Q: What is the starting design, and how does it sit on its target?

A: It is a nanobody directed at an ATP-binding protein from Rhodococcus, and the target sequence may be just one domain of that protein.

Target: MANTASIDSALERTHPVVELRVRAEPGQLPVLRAVAAAIALQQGFDLDAVADVKLAIDEAGTRLITRAPQGATLSCRFQAMPPALRISASAPTVDGGLTADSRTFGWHVLNALADSVEVNVDESDEGSVTTIDVSLTDSSAVL

Starting nanobody: EVQLVESGGGVVQPGGSLRLSCVASRITSSISAPAWYRQTPGNQRDWLATIFARGTTLYADSVKGRFTVSRDNAKNTVYLQMNSLRPEDTALYYCRDYLNDYWGQGTLVTVSS

Backbone model:
Amino acid sequence: MANTASIDSALERTHPVVELRVRAEPGQLPVLRAVAAAIALQQGFDLDAVADVKLAIDEAGTRLITRAPQGATLSCRFQAMPPALRISASAPTVDGGLTADSRTFGWHVLNALADSVEVNVDESDEGSVTTIDVSLTDSSAVL
Amino acid sequence: EVQLVESGGGVVQPGGSLRLSCVASRITSSISAPAWYRQTPGNQRDWLATIFARGTTLYADSVKGRFTVSRDNAKNTVYLQMNSLRPEDTALYYCRDYLNDYWGQGTLVTVSS
Repeated sequence: MANTASIDSALERTHPVVELRVRAEPGQLPVLRAVAAAIALQQGFDLDAVADVKLAIDEAGTRLITRAPQGATLSCRFQAMPPALRISASAPTVDGGLTADSRTFGWHVLNALADSVEVNVDESDEGSVTTIDVSLTDSSAVL
Repeated sequence: EVQLVESGGGVVQPGGSLRLSCVASRITSSISAPAWYRQTPGNQRDWLATIFARGTTLYADSVKGRFTVSRDNAKNTVYLQMNSLRPEDTALYYCRDYLNDYWGQGTLVTVSS
């Protein structure tokens, strides 16, 4: 398979990324949902797919917010890759971050909702940063 | 504002069936992520089933194979078909719009001989 880092760089030149940064607080979830919905609509997702995008960002955001230290920033990156929308949400997390193997209800929702879900934890001198990557496809927008 | 109204509860014998309905009113859009919950006295509400906007369903292990969630977007209605009912299914059943945190008033299901 091709080099993943090289592929990502080429894809960003042809499929621009929108980045949203908010405080990692539950009160910010409506903002995340509104932005995610606008991006999905711009890409041509139908209303059912838009609703699922909103749920996906809500679940991913909630899982990061509950583990984030006070004052943390939640960063969400959106990349339209027709027929898919890629969403990458990340935040500093405590207690070693999150894993994809969680048996929590939110994990099951994400896996049922998205075509793919990955969780990565990056450790550094400044602490742990957890990233949740999801991809949703709108088959009605595919030719 | 969204108002969710559950109906279809009642008294049924063990092994019986009921179909619950949840109607969303006073809205111009569909229920974002309808889910069914139930509650017994003194306990938290337990999640049972969700149907996503694109039709994918998810069930709690306790009801998988016995309960089926479905939706009719033309009627703004979500259904819960409950089969092979057991006495432990006796509870107050709620419909929830997950994304907007709206709840219905509940409909009571009693399973007893």

All structures here are computed, and every verdict on binding is a prediction from a modeled interface, not a measurement. Numbering runs sequentially along each chain and follows no antibody scheme.

The nanobody rests mainly against helices. In its CDR2, Phe52 lies against the target's Leu55, Val109, Ala112 and Leu113, with the binder's Leu58 nearby. The binder's Ala53 and Arg54 meet an acidic stretch around the target's Asp48 and Asp52. Ala33 of CDR1 and Tyr98 and Leu99 of CDR3 also touch the target's Leu55, while framework Trp47 meets the target's Phe105.

Q: What happens with S32A and R54D together?

A: The pair brings a large predicted loss. The binder's Ser32, in CDR1, has no lasting target contact. Its Arg54 lies against the target's Asp48, Ala49 and Asp52, forms a salt bridge and a backbone hydrogen bond with Asp52, and hydrogen-bonds to the backbone of Leu113 and Thr137. The variant cannot be placed reliably. An aspartate would plausibly be repelled by this acidic site, though the two substitutions are not separated here.

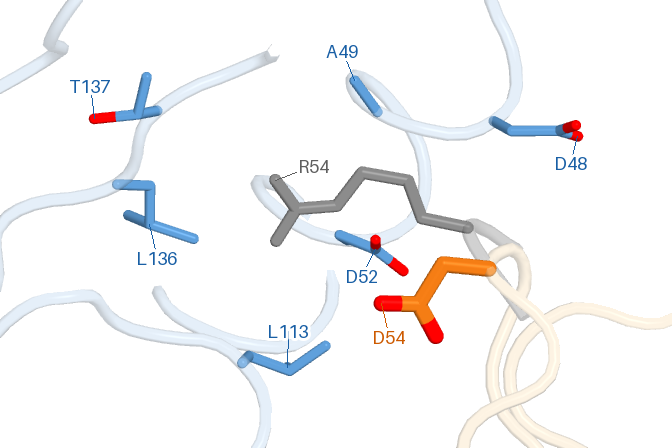
R54D is shown with the old side chain in gray, the new one in orange, and target residues including Asp48, Asp52, Leu113 and Thr137 in blue. Only one of the repeated predictions is pictured each time, with dashes for its possible hydrogen bonds; the discussion ignores those that don't recur across predictions.

Q: What about R54F?

A: This variant is far less likely to bind, by the model, and has no dependable pose. Phenylalanine keeps some of arginine's bulk, but its ring can neither pair with the target's Asp52 nor donate hydrogen bonds to backbone oxygens. That suggests size alone is not enough here.

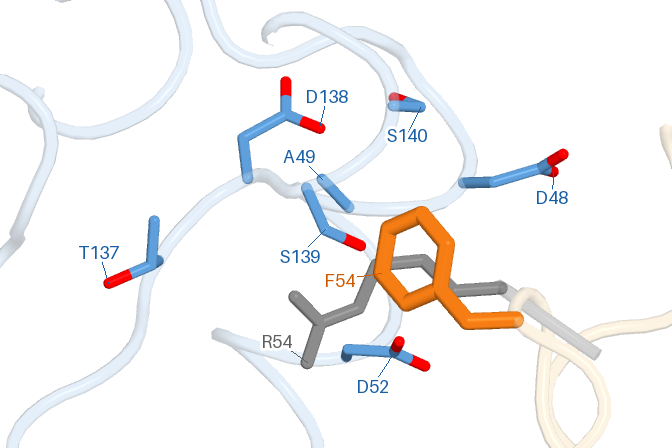
R54F is shown with target Asp48, Ala49, Asp52 and Thr137 through Ser140.

Q: How does F52D fare?

A: It is computed to be strongly unfavorable. The binder's Phe52 covers the nonpolar patch formed by the target's Leu55, Val109, Ala112 and Leu113, and with aspartate no convincing arrangement emerges. A short, charged side chain would probably leave that patch poorly covered and be costly to bury.

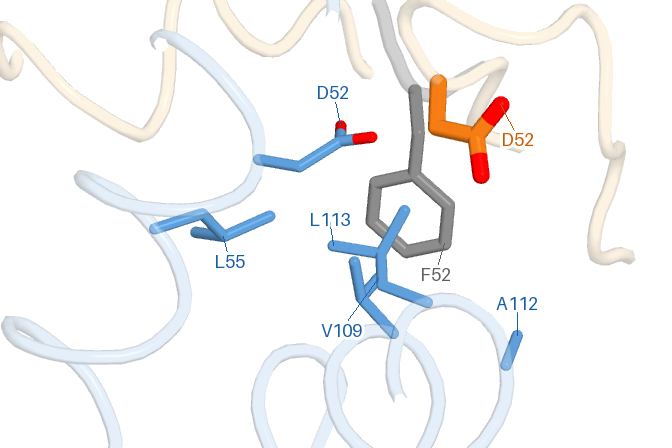
F52D is shown with target Asp52, Leu55, Val109, Ala112 and Leu113.

Q: And T56F?

A: The predicted effect is negative. The binder's Thr56, in CDR2, only grazes the target's Ala112, and with phenylalanine the placement becomes uncertain. A rigid ring may fit poorly at this edge, but so faint a contact explains little. The starting sequence remains the working design.

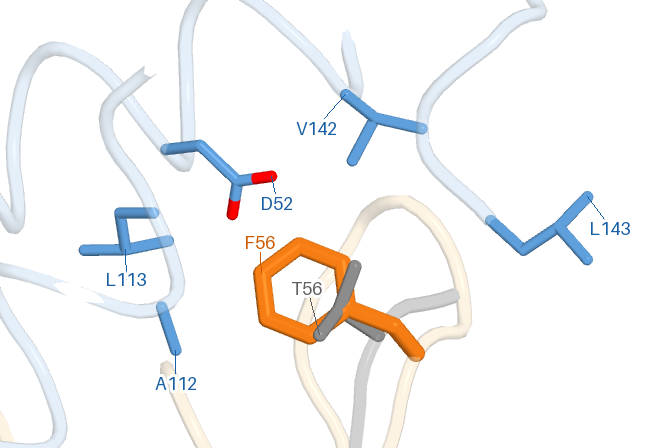
T56F is shown with target Asp52, Ala112, Leu113, Val142 and Leu143.

Q: What does S32E do?

A: It gives a predicted gain. Where the binder's Ser32 makes no consistent contact, glutamate forms a salt bridge with the target's Lys54. The longer, negatively charged side chain appears to reach a partner that serine leaves unused. Glu32 enters the working design.

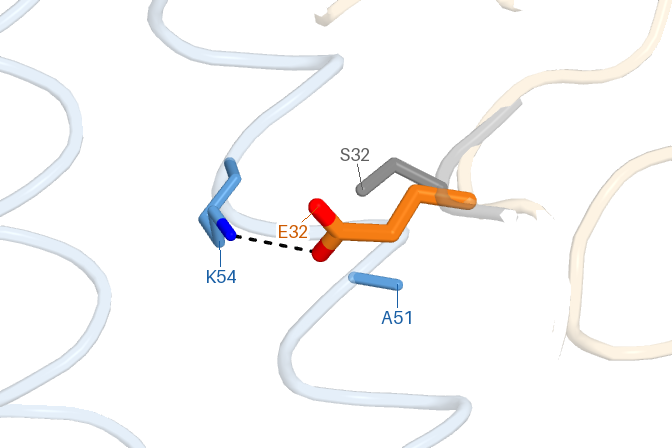
S32E is shown with target Ala51 and Lys54.

Q: What is the result of S30R?

A: The variant is more likely to bind, by the model. The binder's Ser30, also in CDR1, has no stable hold on the target. Arginine forms a salt bridge with the target's Asp48 and a hydrogen bond to the backbone of Leu47, so its length and positive charge seem well matched to this acidic spot. The working design now carries Arg30 and Glu32.

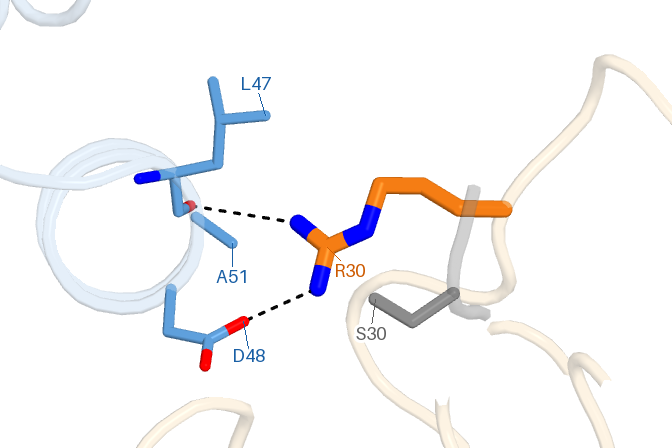
S30R is shown with target Leu47, Asp48 and Ala51.

Q: How does R54Y compare with that design?

A: The predicted effect is strongly negative. The binder's Arg54 still bridges to the target's Asp52 and bonds to the backbone of Leu113 and Thr137, whereas the tyrosine variant has no trustworthy pose. A hydroxyl can form hydrogen bonds, but it probably cannot replace a charged group that donates them in several directions.

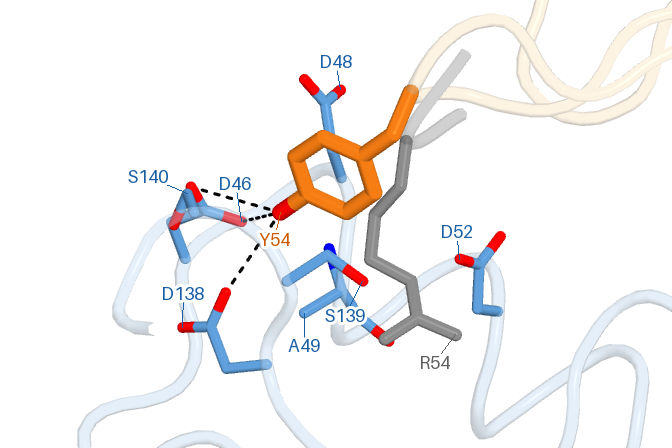
R54Y is shown with target Asp46, Asp48, Ala49, Asp52 and Asp138 through Ser140.

Q: What about F52W?

A: A large loss is predicted. Tryptophan keeps the aromatic character of the binder's Phe52, yet the model cannot settle the variant against the target. The space among the target's Leu55, Val109, Ala112 and Leu113 may be too tight for the larger ring system. Together with F52D, this suggests that both shape and nonpolar character matter.

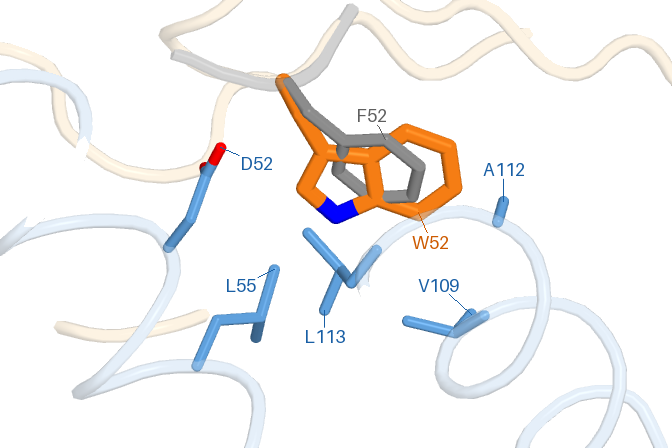
F52W is shown with target Asp52, Leu55, Val109, Ala112 and Leu113.

Q: What happens with A53R?

A: It is computed to be highly unfavorable. The binder's Ala53 sits against the target's Asp48, with a backbone hydrogen bond to the target's Asp52. Arginine would complement those charges, but no reliable complex results. A likely reason is that the loop lies too close to the helix here to accept a long side chain.

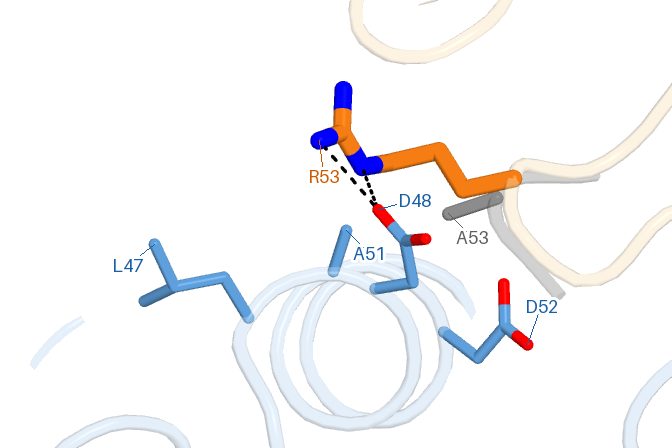
A53R is shown with target Leu47, Asp48, Ala51 and Asp52.

Q: And L58E?

A: This one is much less likely to bind, by the model. In the working design, the binder's Leu58 rests against the target's His108 and Val109. Glutamate gives up both and touches Ala112 instead, without finding a charged partner. The loss plausibly comes from removing nonpolar cover from this helix.

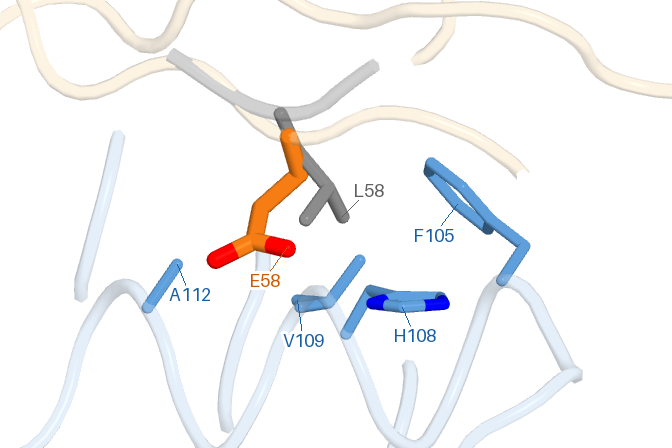
L58E is shown with target Phe105, His108, Val109 and Ala112.

Q: What do E32R and L58K do together?

A: Their predicted effect is strongly negative, and the pose becomes unreliable. Before the change, the binder's Glu32 touches the target's Ala51 and pairs with its Lys54, while the binder's Leu58 covers His108 and Val109. Arginine could repel that lysine, and the new Lys58 brings charge to a largely nonpolar contact. Either or both could be responsible.

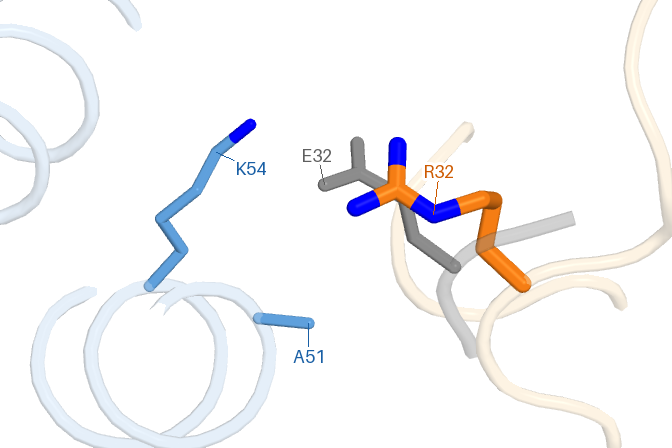
E32R is shown with target Ala51 and Lys54.

Q: How does L99E fare?

A: It is a predicted loss. The binder's Leu99, in CDR3, lies against the target's Arg33, Lys54, Leu55 and Asp58. Glutamate trades that packing for a salt bridge with Lys54, while the binder's Tyr98 picks up contact with the target's Asp58. The bridge apparently does not repay the lost packing, perhaps because the binder's Glu32 already pairs with that lysine.

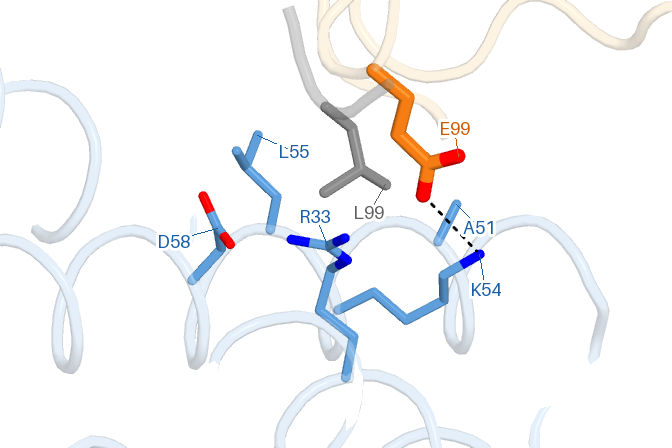
L99E is shown with target Arg33, Ala51, Lys54, Leu55 and Asp58.

Q: What about E32L with F52W?

A: The combination is computed to be very unfavorable and cannot be positioned with any assurance. Leucine removes the charge that pairs with the target's Lys54, and tryptophan enlarges the ring facing the target's Leu55, Val109, Ala112 and Leu113. F52W alone already gives a large predicted loss, so this variant says little about leucine at binder position 32.

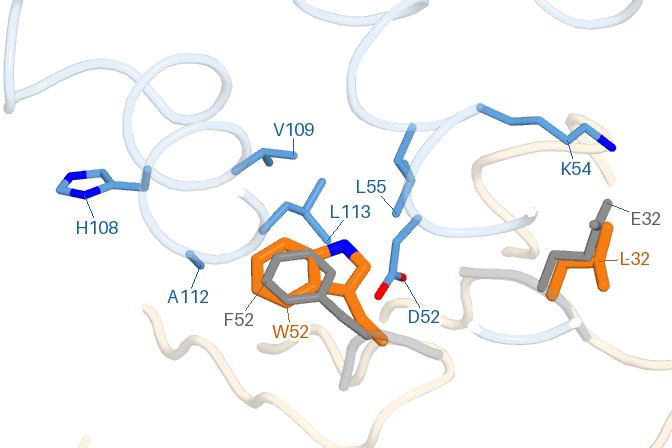
F52W and E32L are shown with target residues including Lys54, Leu55, Val109, Ala112 and Leu113.

Q: What does E32K do by itself?

A: It makes the design far less likely to bind, by the model. The binder's Glu32 touches the target's Ala51 and bridges to its Lys54, but the lysine variant finds no convincing placement. Reversing the charge presumably turns attraction into repulsion, which fits the predicted gain from S32E.

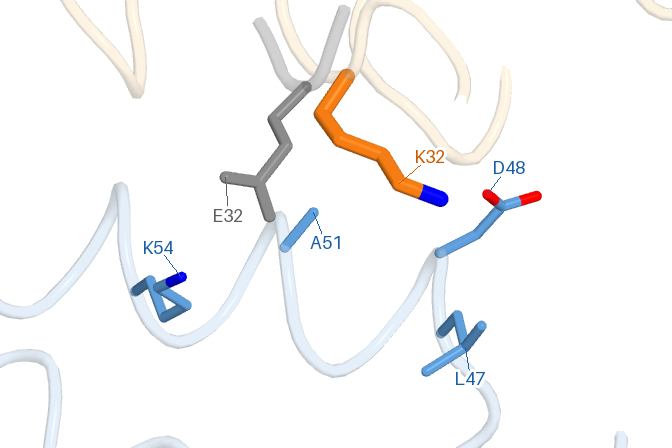
E32K is shown with target Leu47, Asp48, Ala51 and Lys54.

Q: What is the result of T56K with N100D?

A: The predicted effect is positive. The binder's Lys56 rests against the target's Ala112, which threonine only brushes. Binder position 100, in CDR3, has no lasting contact as either asparagine or aspartate. Elsewhere, the binder's Tyr98 gains contact with the target's Arg33 and Asp58, while its Leu99 loses the target's Lys54 and Asp58. The binder's Arg54 gives up its backbone hydrogen bond to the target's Asp52 but keeps the salt bridge.

A flexible lysine may fit this edge better than the phenylalanine tried earlier. However, the contact changes are mixed, and neither substitution is tested alone, so neither can take the credit. Both join Arg30 and Glu32 in the working design.

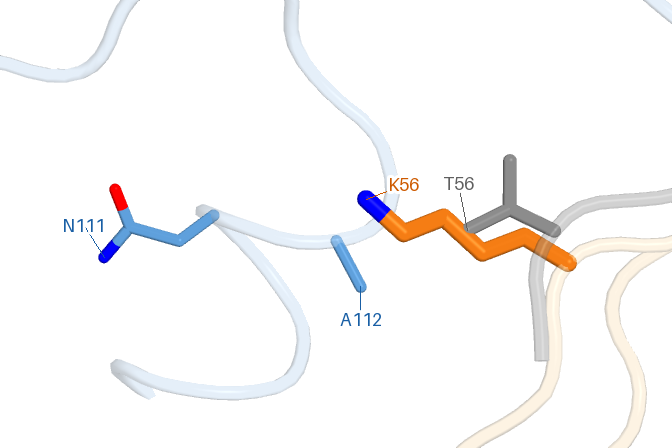
T56K is shown with target Asn111 and Ala112.

Q: How does R54Y fare in this background?

A: It gives a predicted loss, though not a large one this time. Arginine's salt bridge to the target's Asp52 and its bonds to the backbone of Leu113 and Thr137 disappear. Tyrosine keeps contact with the target's Ala49 and reaches Asp46 and Asp138 through Ser140, hydrogen-bonding to Asp138 and to the backbone of both Ser139 and Ser140.

The binder's Tyr98 gains a hydrogen bond to the target's Glu59 and contact with Phe105, but leaves Arg33. The binder's Leu99 regains the target's Lys54, while its Glu32 and Lys56 lose the target's Ala51 and Ala112, respectively. The new contacts seem unable to make up for arginine's charged anchor.

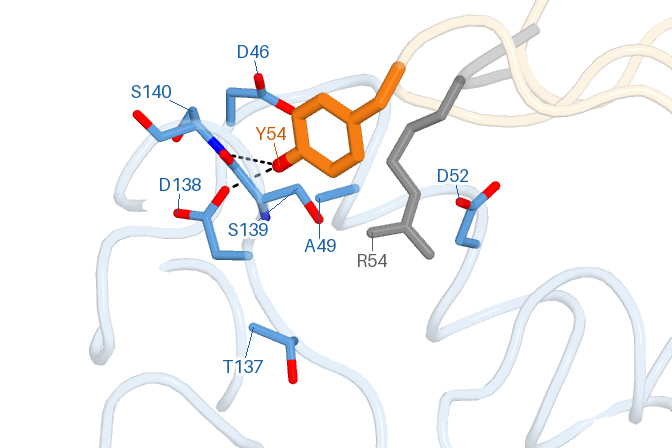
R54Y is shown with target Asp46, Ala49, Asp52 and Thr137 through Ser140.

Q: And E32K with L58G?

A: The pair is computed to be strongly unfavorable. The binder's Lys32 holds none of glutamate's contacts with the target's Ala51 and Lys54. Its Gly58 only skims the target's Ala112, where leucine covers His108 and Val109.

The nanobody shifts: its Trp47 meets the target's His108, its Lys56 bridges to Asp115, and its Arg54 recovers the backbone bond to Asp52. Meanwhile, the binder's Arg30 loses the target's Leu47, and its Tyr98 loses the target's Arg33 and Asp58. Since E32K alone gives a large predicted loss in an earlier background, glycine's share is unclear.

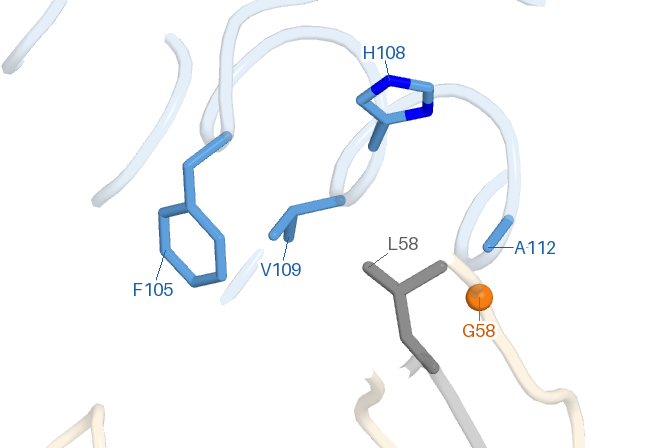
L58G is shown with target Phe105, His108, Val109 and Ala112.

Q: Which design comes out best overall?

A: The one carrying S30R, S32E, T56K and N100D. It is far more likely to bind than the starting design, by the model, although confidence in its predicted interface is only moderate.

Final nanobody: EVQLVESGGGVVQPGGSLRLSCVASRITSRIEAPAWYRQTPGNQRDWLATIFARGKTLYADSVKGRFTVSRDNAKNTVYLQMNSLRPEDTALYYCRDYLDDYWGQGTLVTVSS

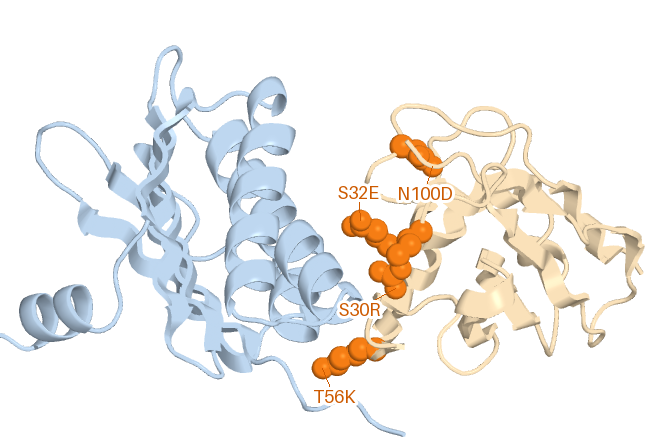
The whole final complex is shown with the target in pale blue, the binder in pale orange, and side chains that differ from the start as orange spheres.

Q: What does this target want from a binder?

A: The predictions favor a snug nonpolar center flanked by matched charges. CDR2 supplies the core: Phe52 on the patch around the target's Leu55 and Val109, a small Ala53 against the helix, Arg54 paired with the target's Asp52 and nearby backbone, and a nonpolar Leu58 over the target's His108 and Val109.

In CDR1, they favor a long positive side chain at position 30 for the target's Asp48 and a negative one at position 32 for the target's Lys54. In CDR3, leucine is preferred to glutamate at position 99, beside Tyr98. Tyr98 and framework Trp47 stay in contact but are never varied, and Lys56 and Asp100 are supported only as a pair.

The predictions argue against replacing the binder's Arg54, putting acids in place of its Phe52, Leu58 or Leu99, placing a positive charge at position 32, enlarging positions 52 or 53, and putting phenylalanine at 56. Added charges look most promising where they reach a target partner without giving up existing packing.